# Antibody Interface Mutations Against a Cyclic Nucleotide-Binding Protein

The target was a bacterial cyclic nucleotide-binding domain-containing protein: MAPSPETLAFLREVRLFAAFADADLLAVAELLRTRTLRRRQVLFREGDRGDEMFIVRRGTMLVSKEITGKVEQVLVRVEAGDFFGEMSLLDGSPRSASVQADTDATLLVLGRESLQVLTDHAPHAAAVFFYSMVQVFIERLRRSTLQVAEATRWGLEATGLDVDSR

The starting antibody Fv, numbered sequentially along each chain, was: VH: QVQLQQSGAEVKKPGSSVKVSCKASGGTESSYLLSWVRQAPGQGLEWMGGINYSYGTANYAQKFQGRVTITADESTSTAYMELSSLRSEDTAVYYCAQSKSKTFKFDYWGKGTLVTVSS VL: SYVLTQPPSASGTPGQRVAISCSGSNSIIFFFVFHWYQQLPGAAPKLLIYSNSNRPSGVPDRFSGSNSGTSASLAISRLQSEDEADYYCAADPLSTYTLVFGGGTKVTVL

Here is the predicted structure of the unmutated complex.
């Protein structure tokens, strides 16, 4: 199914796809499906099986986890240009959190079979895709590591256990 | 159409600091990245660092790590770049540049602020 | 860290095609995101090409970009006198929110 010019223009501004040459971008874009959600509609719940990842084309999605059996904590707000759900797509694990629409939303969807088609028929596009995904994960991991280090230092300072070595 | 208004030219002595401002006006689109890019006389462009508004974090070129601090005040739509321990080599035009995406496609540029460092 | 190498100058006559190369020197990074900026004399830089090959609104179609992994090229077809400027490539490695500029290429229209 041929992607719209508007979809292609959007993907070119998404960090995950910014390194793609035009032919590679078209190969991926042809495999994306569109899904619309109304505000407050649940896309999936923690523990569900899943084999799709989602790119937010429009709107905002809320990622949450249940912390006490009664209360859900919002972990992250996913805005246009960001993606989620890739862990279940890549390794088959159950959904690690619940996701619902915060606003009316439009998602671009990449399923496991589509990813297989990409790797089989457009291997250069697949290489750029996986390389770019790895770079995004590296950035996320570095940022998460810094957040943990900051929280640990905060805890040490608050308890008086911090040793003044500089 | 976003416009980036920078603070005026400054003359500084070696060892001091400078703080340049960049105020955004006129646009309705979200800004994702704002960067500071400098250009010494007769030289090329040099990326110094920038702020990612989505995470509220600043990133710096290794050359400037420890001397530059980039901050933003969203209530006034103003970003700041402070460069400390100035040397004569820091004489340059300092540009702010803004991207409408999380890529470094700088859609908007300020006109630049000349900082002169001399004894 | 990585370095982007551009030729220091390029020239052509009106109507000709000029190409400017940009090569990364880091063997660990396999794919960059490349952008190109034009700087007219006395002016701030202006976005010319982004994400390897895309033209923002208002940039003539005689400017085109291409890339191959760690290298990029800017082509100016149907060269005009107003194209006399400095041209900078810039690269983003994706694993950080950082950027590096090339040294710039001065294009002269003969």
């Amino acid at each position: 199914m041929a992607p719209s010019p508007e979809t292609l223009a959007f993907l070119r501004e998404v960090r995950l796809f910014a390194a793609f040459a035009d032919a590679d971008l078209l190969a991926v874009a042809e495999l994306l499906r569109t899904r619309t959600l109304r505000r407050r509609q649940v896309l999936f719940r923690e523990g569900d099986r899943g084999d799709e990842m989602f790119i937010v084309r429009r709107g905002t999605m809320l990622v949450s986890k249940e912390i006490t059996g009664k209360v859900e904590q919002v972990l992250v707000r996913v805005e246009a240009g960001d993606f989620f759900g890739e862990m279940s797509l890549l390794d088959g694990s159950p959904r690690s959190a619940s996701v619902q629409a915060d606003t009316d939303a439009t998602l671009l969807v990449l399923g496991r079979e589509s990813l297989q088609v990409l790797t089989d028929h457009a291997p250069h596009a697949a290489a750029v895709f996986f390389y770019s995904m790895v770079q995004v994960f590296i950035e996320r991991l570095r940022r998460s590591t810094l957040q943990v280090a900051e929280a640990t230092r905060w805890g040490l300072e608050a308890t008086g256990l911090d040793v003044d070595s500089r | 159409q976003v416009q980036l208004q920078q603070s005026g030219a400054e003359v500084k002595k070696p060892g001091s600091s400078v703080k340049v401002s960049c105020k955004a006006s006129g646009g309705t689109e979200s800004s994702y990245l704002l960067s500071w890019v400098r250009q010494a006389p007769g030289q090329g462009l040099e990326w110094m660092g920038g702020i990612n508004y989505s995470y509220g974090t600043a990133n710096y070129a290794q050359k400037f790590q420890g001397r530059v601090t980039i901050t933003a005040d969203e209530s006034t739509s103003t970003a700041y770049m402070e460069l400390s321990s100035l040397r004569s080599e820091d004489t340059a035009v300092y540009y702010c540049a803004q991207s409408k995406s999380k890529t470094f496609k700088f859609d908007y540029w300020g006109k630049g602020t000349l900082v002169t460092v001399s004894s | 860290s990585y370095v982007l190498t551009q030729p220091p100058s390029a020239s052509g006559t009106p109507g000709q095609r000029v190409a400017i190369s940009c090569s990364g020197s880091n063997s660990i990074i396999f794919f960059f995101v490349f952008h190109w900026y034009q700087q007219l004399p006395g002016a701030a830089p202006k976005l010319l090409i982004y994400s390897n090959s895309n033209r923002p609104s208002g940039v003539p179609d005689r400017f085109s970009g291409s890339n191959s992994g760690t290298s990029a090229s800017l082509a100016i077809s149907r060269l005009q006198s107003e194209d006399e400027a400095d041209y900078y490539c810039a690269a983003d490695p994706l694993s950080t929110y950082t950027l590096v500029f090339g040294g710039g290429t001065k294009v002269t229209v003969l």

All structures and changes in binding described here were predicted rather than measured.

## The light-chain CDR1 region

The first mutant combined light-chain Phe31Ile and Leu94Tyr. Phe31 had rested against target Val128 and Tyr131, while Leu94 had contacted target Arg15, Ser132 and Gln135, hydrogen-bonding to Arg15 through its backbone. Set against the starting design, its predicted binding was far inferior. No reliable pose emerged, so the cause remained unclear.

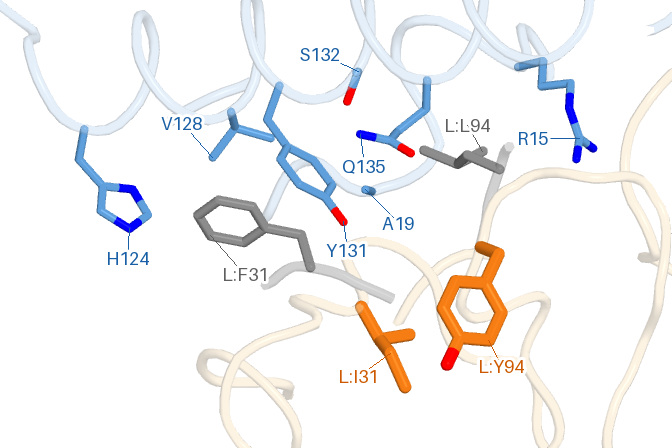
Light-chain Phe31Ile and Leu94Tyr are overlaid on the starting pose near target Arg15 and Tyr131, with old side chains gray, new ones orange and target residues blue. In every panel, a dashed line is a polar contact in that particular model; the text follows the consensus of the predictions, so the two can differ.

Light-chain Phe30Gly and Phe31Leu removed rings that both lay against target Tyr131, to which the Phe30 backbone also hydrogen-bonded. With these mutations, the binder was predicted to hold the target more firmly, and it became the running best. Leu31 still met Tyr131 and Gly30 only grazed it, while light-chain CDR2 lost contacts with target Ala18, Ala19 and Asp22. Less bulk may have suited this surface, although neither mutation was tested alone.

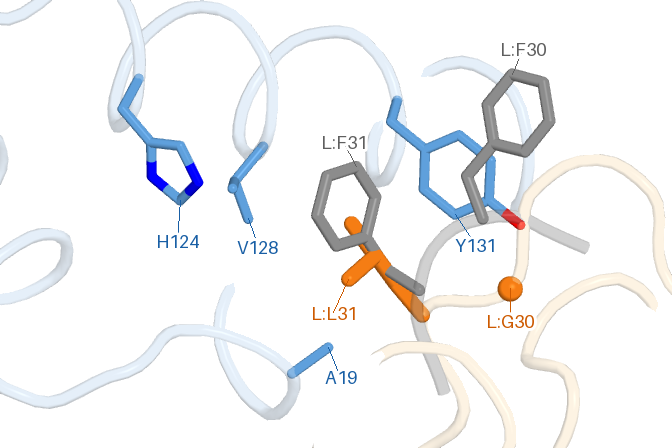
Light-chain Phe30Gly and Phe31Leu are shown beside target Val128 and Tyr131.

Heavy-chain Asn52Ile, at a site without stable target contact, was paired with light-chain Gly30Val, at the edge of target Tyr131. Relative to the running best, the pair lowered predicted affinity. Val30 restored the backbone bond to Tyr131, but hydrogen bonds to target Arg15 and Arg143 disappeared elsewhere, perhaps outweighing that gain.

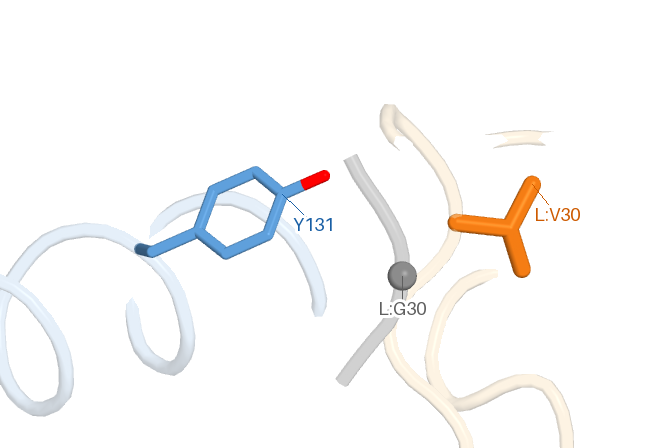
Light-chain Gly30Val is shown beside target Tyr131.

Light-chain Ile28Lys altered a residue with no persistent target contact. Its modelled binding was superior to that of the running best, and it was carried forward. Lys28 also stayed clear of the target. Elsewhere, the light-chain Pro93 backbone bonded to target Arg15, and light-chain Ser51 traded a bond to target Arg12 for contact with Ala18. The benefit was presumably indirect, possibly through loop positioning.

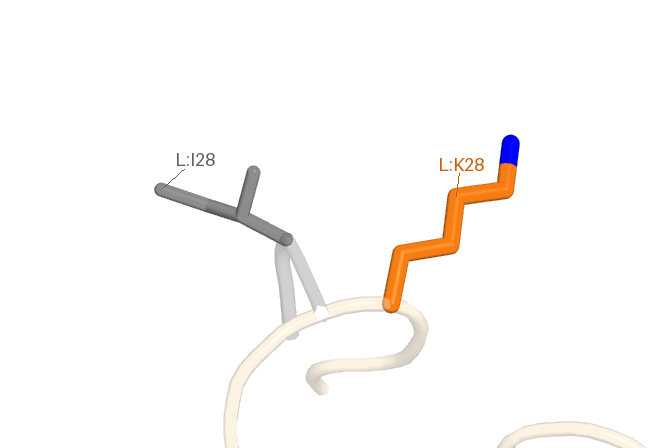
Light-chain Ile28Lys is shown, with no target residue near enough to draw.

## Heavy-chain CDR3 and the charged patch

Heavy-chain Thr103Val and Phe104Leu came next. Thr103 had lain against target Arg15, whereas Phe104 had no lasting partner. In the prediction, the binder gripped the target more firmly, and both mutations entered the running best. Val103 met target Glu13 and Leu104 brushed Arg15, while heavy-chain Ser101 and light-chain Tyr50 gained hydrogen bonds to Glu13. Together, the mutations may have let the loop settle around this glutamate.

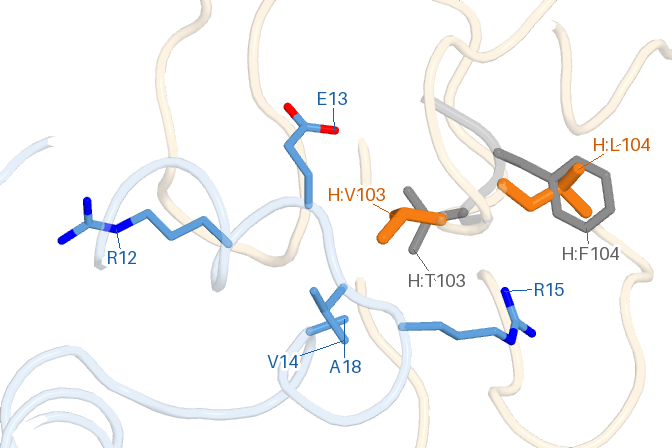
Heavy-chain Thr103Val and Phe104Leu are shown with target Glu13 and Arg15.

Heavy-chain Tyr32Phe and Lys102His changed a tyrosine bonded to the target Ala80 backbone and a lysine salt-bridged to target Asp82. Expected affinity stayed near the baseline, and the running best was kept. Phe32 only skimmed target Glu79 and Ala80, and His102 lost the bridge but retained a backbone bond to target Arg15. A new hydrogen bond from heavy-chain Tyr55 to Asp82 may have compensated.

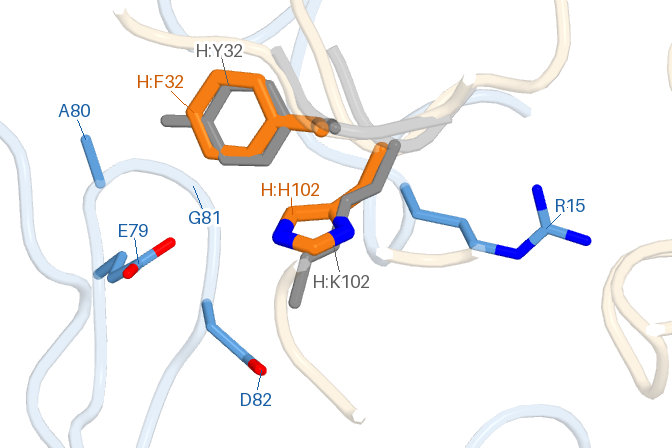
Heavy-chain Tyr32Phe and Lys102His are shown with target Arg15, Ala80 and Asp82.

Heavy-chain Lys105Pro and light-chain Asn54Met replaced, respectively, a salt-bridge partner of target Glu13 and a residue touching target Arg12. Compared with the running best, computed binding was far inferior. The complex could not be modelled confidently. Lost charge or a proline-constrained backbone were plausible causes, but the methionine could not be excluded.

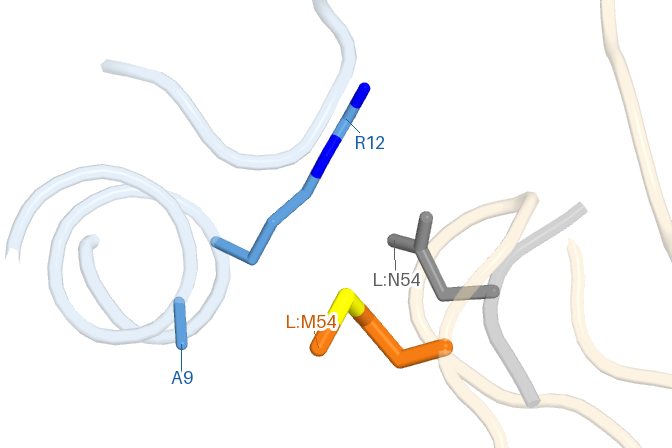
Light-chain Asn54Met is shown with target Ala9 and Arg12.

Heavy-chain Val103Glu and light-chain Tyr50Arg put charges at positions that both contacted target Glu13. The binder was predicted to hold the target much less firmly. Glu103 formed a salt bridge with target Arg15, and Arg50 with Glu13, yet heavy-chain Ser101 and Tyr32 lost their bonds to the target backbone. The new ion pairs probably failed to repay that disruption and the cost of stripping water from charged groups.

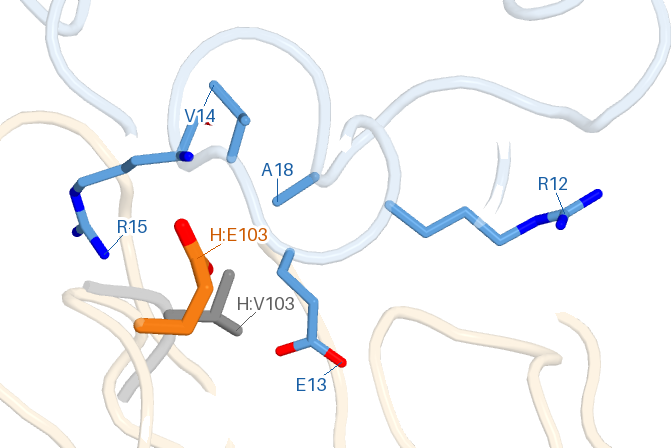
Heavy-chain Val103Glu is shown with target Glu13 and Arg15.

Light-chain Val33Met and Asp92Tyr enlarged a valine lying against target Ala18 and Ala19 and an aspartate salt-bridged to target Arg15. Against the running best, they sharply lowered predicted affinity. No dependable pose was obtained, so crowding and loss of the charge pair remained conjectures.

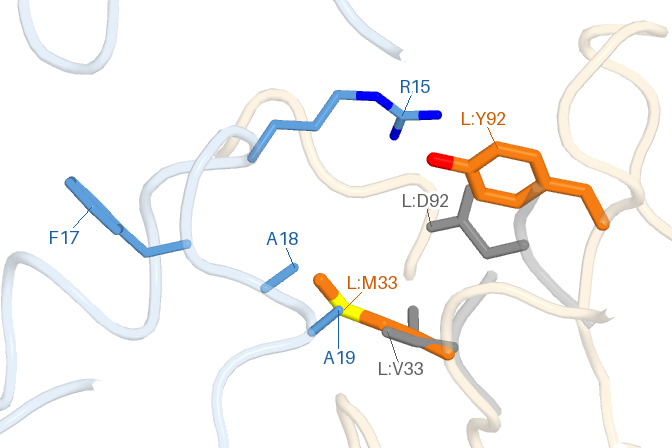
Light-chain Val33Met and Asp92Tyr are overlaid on the earlier pose near target Arg15, Ala18 and Ala19.

Heavy-chain Ser101Thr accompanied light-chain Ser51Asn. Ser101 had hydrogen-bonded to the backbone and side chain of target Glu13, and Ser51 had touched target Ala18. The mutant's modelled binding was inferior to that of the running best. Asn51 added a bond to the target Arg12 backbone, but Thr101 lost the bond to the Glu13 side chain, perhaps because its methyl group reoriented the hydroxyl.

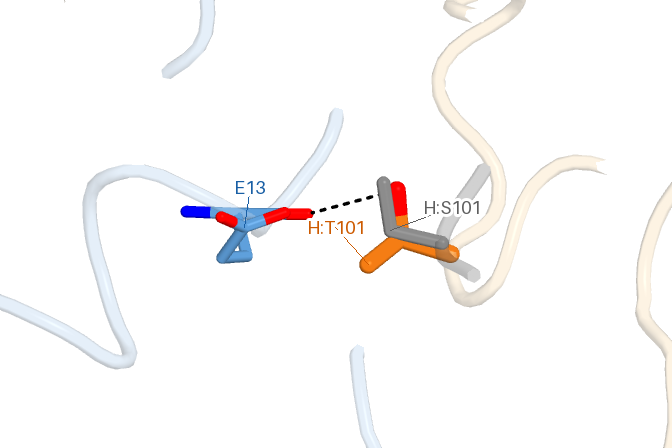
Heavy-chain Ser101Thr is shown beside target Glu13.

Heavy-chain Ser101His changed the same partner of target Glu13 in isolation. With it, the binder held the target less firmly in the model. His101 leaned on target Phe10 and Glu13 without hydrogen-bonding, and bonds from heavy-chain Tyr32 and light-chain Tyr50 also vanished. Both replacements of Ser101 suggested that a small, well-placed hydroxyl mattered more than added bulk.

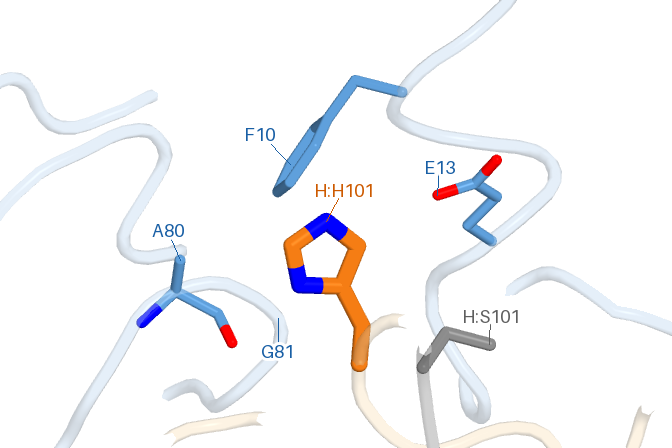
Heavy-chain Ser101His is shown with target Phe10 and Glu13.

## Light-chain CDR3 and the CDR2 flank

Light-chain Ser95Gln lengthened a residue nestled against target Gln135 and Ile138. With the running best as the baseline, it greatly lowered computed affinity. Gln95 hydrogen-bonded to Gln135 but left Ile138, and light-chain Leu94 lost contact with Gln135. A close fit against this helix apparently counted for more than the added bond.

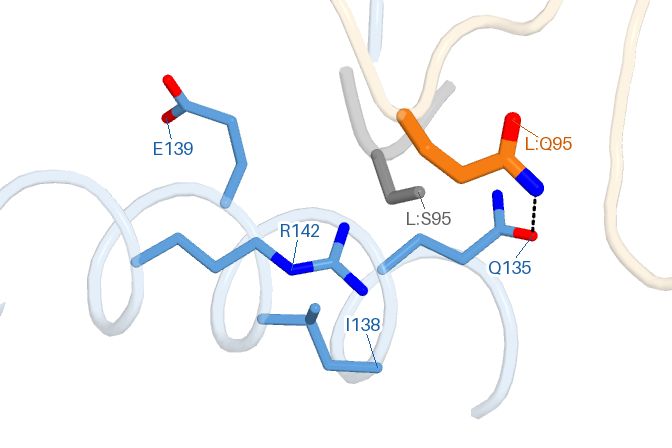
Light-chain Ser95Gln is shown with target Gln135 and Ile138.

Light-chain Asn54Asp and Leu94Ser followed. Asn54 had touched target Arg12, and Leu94 had contacted target Arg15, Ala18 and Gln135. Predicted binding was far inferior to that of the running best. Asp54 formed a salt bridge with Arg12 but sat near target Asp22, while Ser94 made no sustained contact. Charge repulsion, lost packing or both could have been responsible.

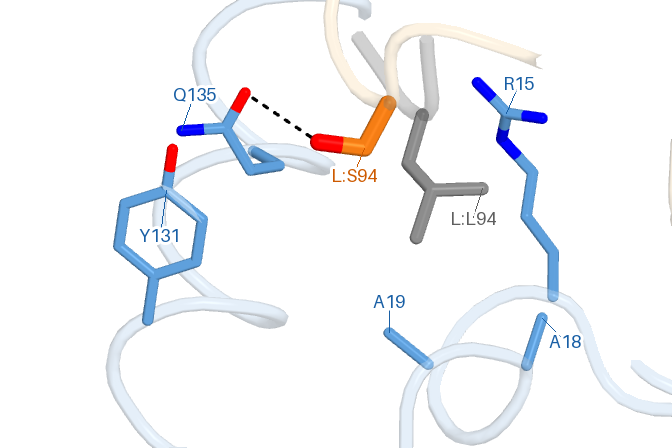
Light-chain Leu94Ser is shown with target Arg15, Ala18 and Gln135.

Heavy-chain Tyr32Gln and light-chain Tyr50Trp replaced tyrosines hydrogen-bonded to target Ala80 and Glu13, respectively. The binder was predicted to hold the target about as firmly, and the running best stood. Gln32 disengaged, while Trp50 lay across target Arg12 and Glu13. Its broader ring may have offset the missing bonds, or those bonds may have contributed little.

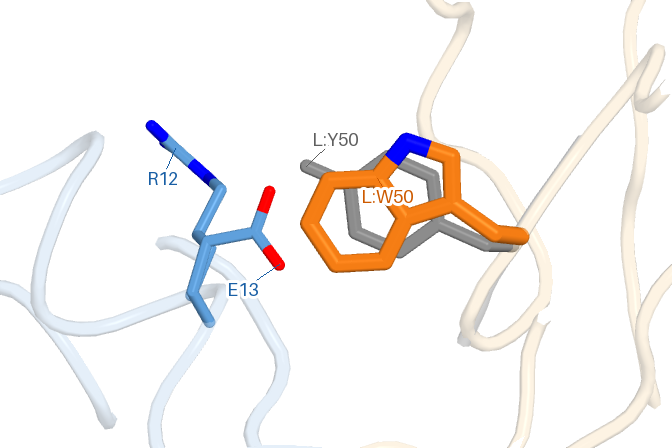
Light-chain Tyr50Trp is shown with target Arg12 and Glu13.

## The interface as a whole

The best design carried light-chain Ile28Lys, Phe30Gly and Phe31Leu with heavy-chain Thr103Val and Phe104Leu. Its interface was confidently modelled, and its predicted binding far exceeded that of the start.

Its sequence was: VH: QVQLQQSGAEVKKPGSSVKVSCKASGGTESSYLLSWVRQAPGQGLEWMGGINYSYGTANYAQKFQGRVTITADESTSTAYMELSSLRSEDTAVYYCAQSKSKVLKFDYWGKGTLVTVSS VL: SYVLTQPPSASGTPGQRVAISCSGSNSKIGLFVFHWYQQLPGAAPKLLIYSNSNRPSGVPDRFSGSNSGTSASLAISRLQSEDEADYYCAADPLSTYTLVFGGGTKVTVL

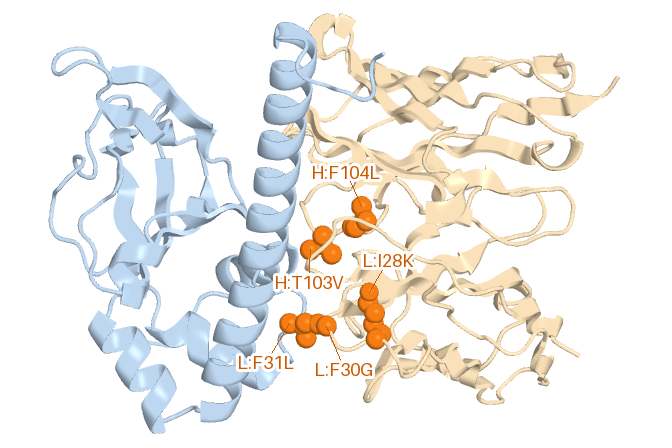
The whole complex is shown with the target pale blue, the binder pale orange and side chains differing from the start as orange spheres.

The predictions favored a binder centered on target Glu13 and Arg15. Around Glu13, they preferred serine at heavy-chain 101, nonpolar valine at 103 and lysine at 105, with an aromatic ring at light-chain 50. Around Arg15 and the Gln135 helix, they preferred aspartate at light-chain 92, leucine at 94 and a small residue at 95. Near target Tyr131, glycine and leucine at light-chain 30 and 31 outperformed paired phenylalanines. Most of these preferences rested on double mutants and were therefore tentative.

The clearest changes to avoid were enlargements of heavy-chain Ser101 and light-chain Ser95. More broadly, the predictions favored preserving the close fit of these loops over adding salt bridges or hydrogen bonds at its expense.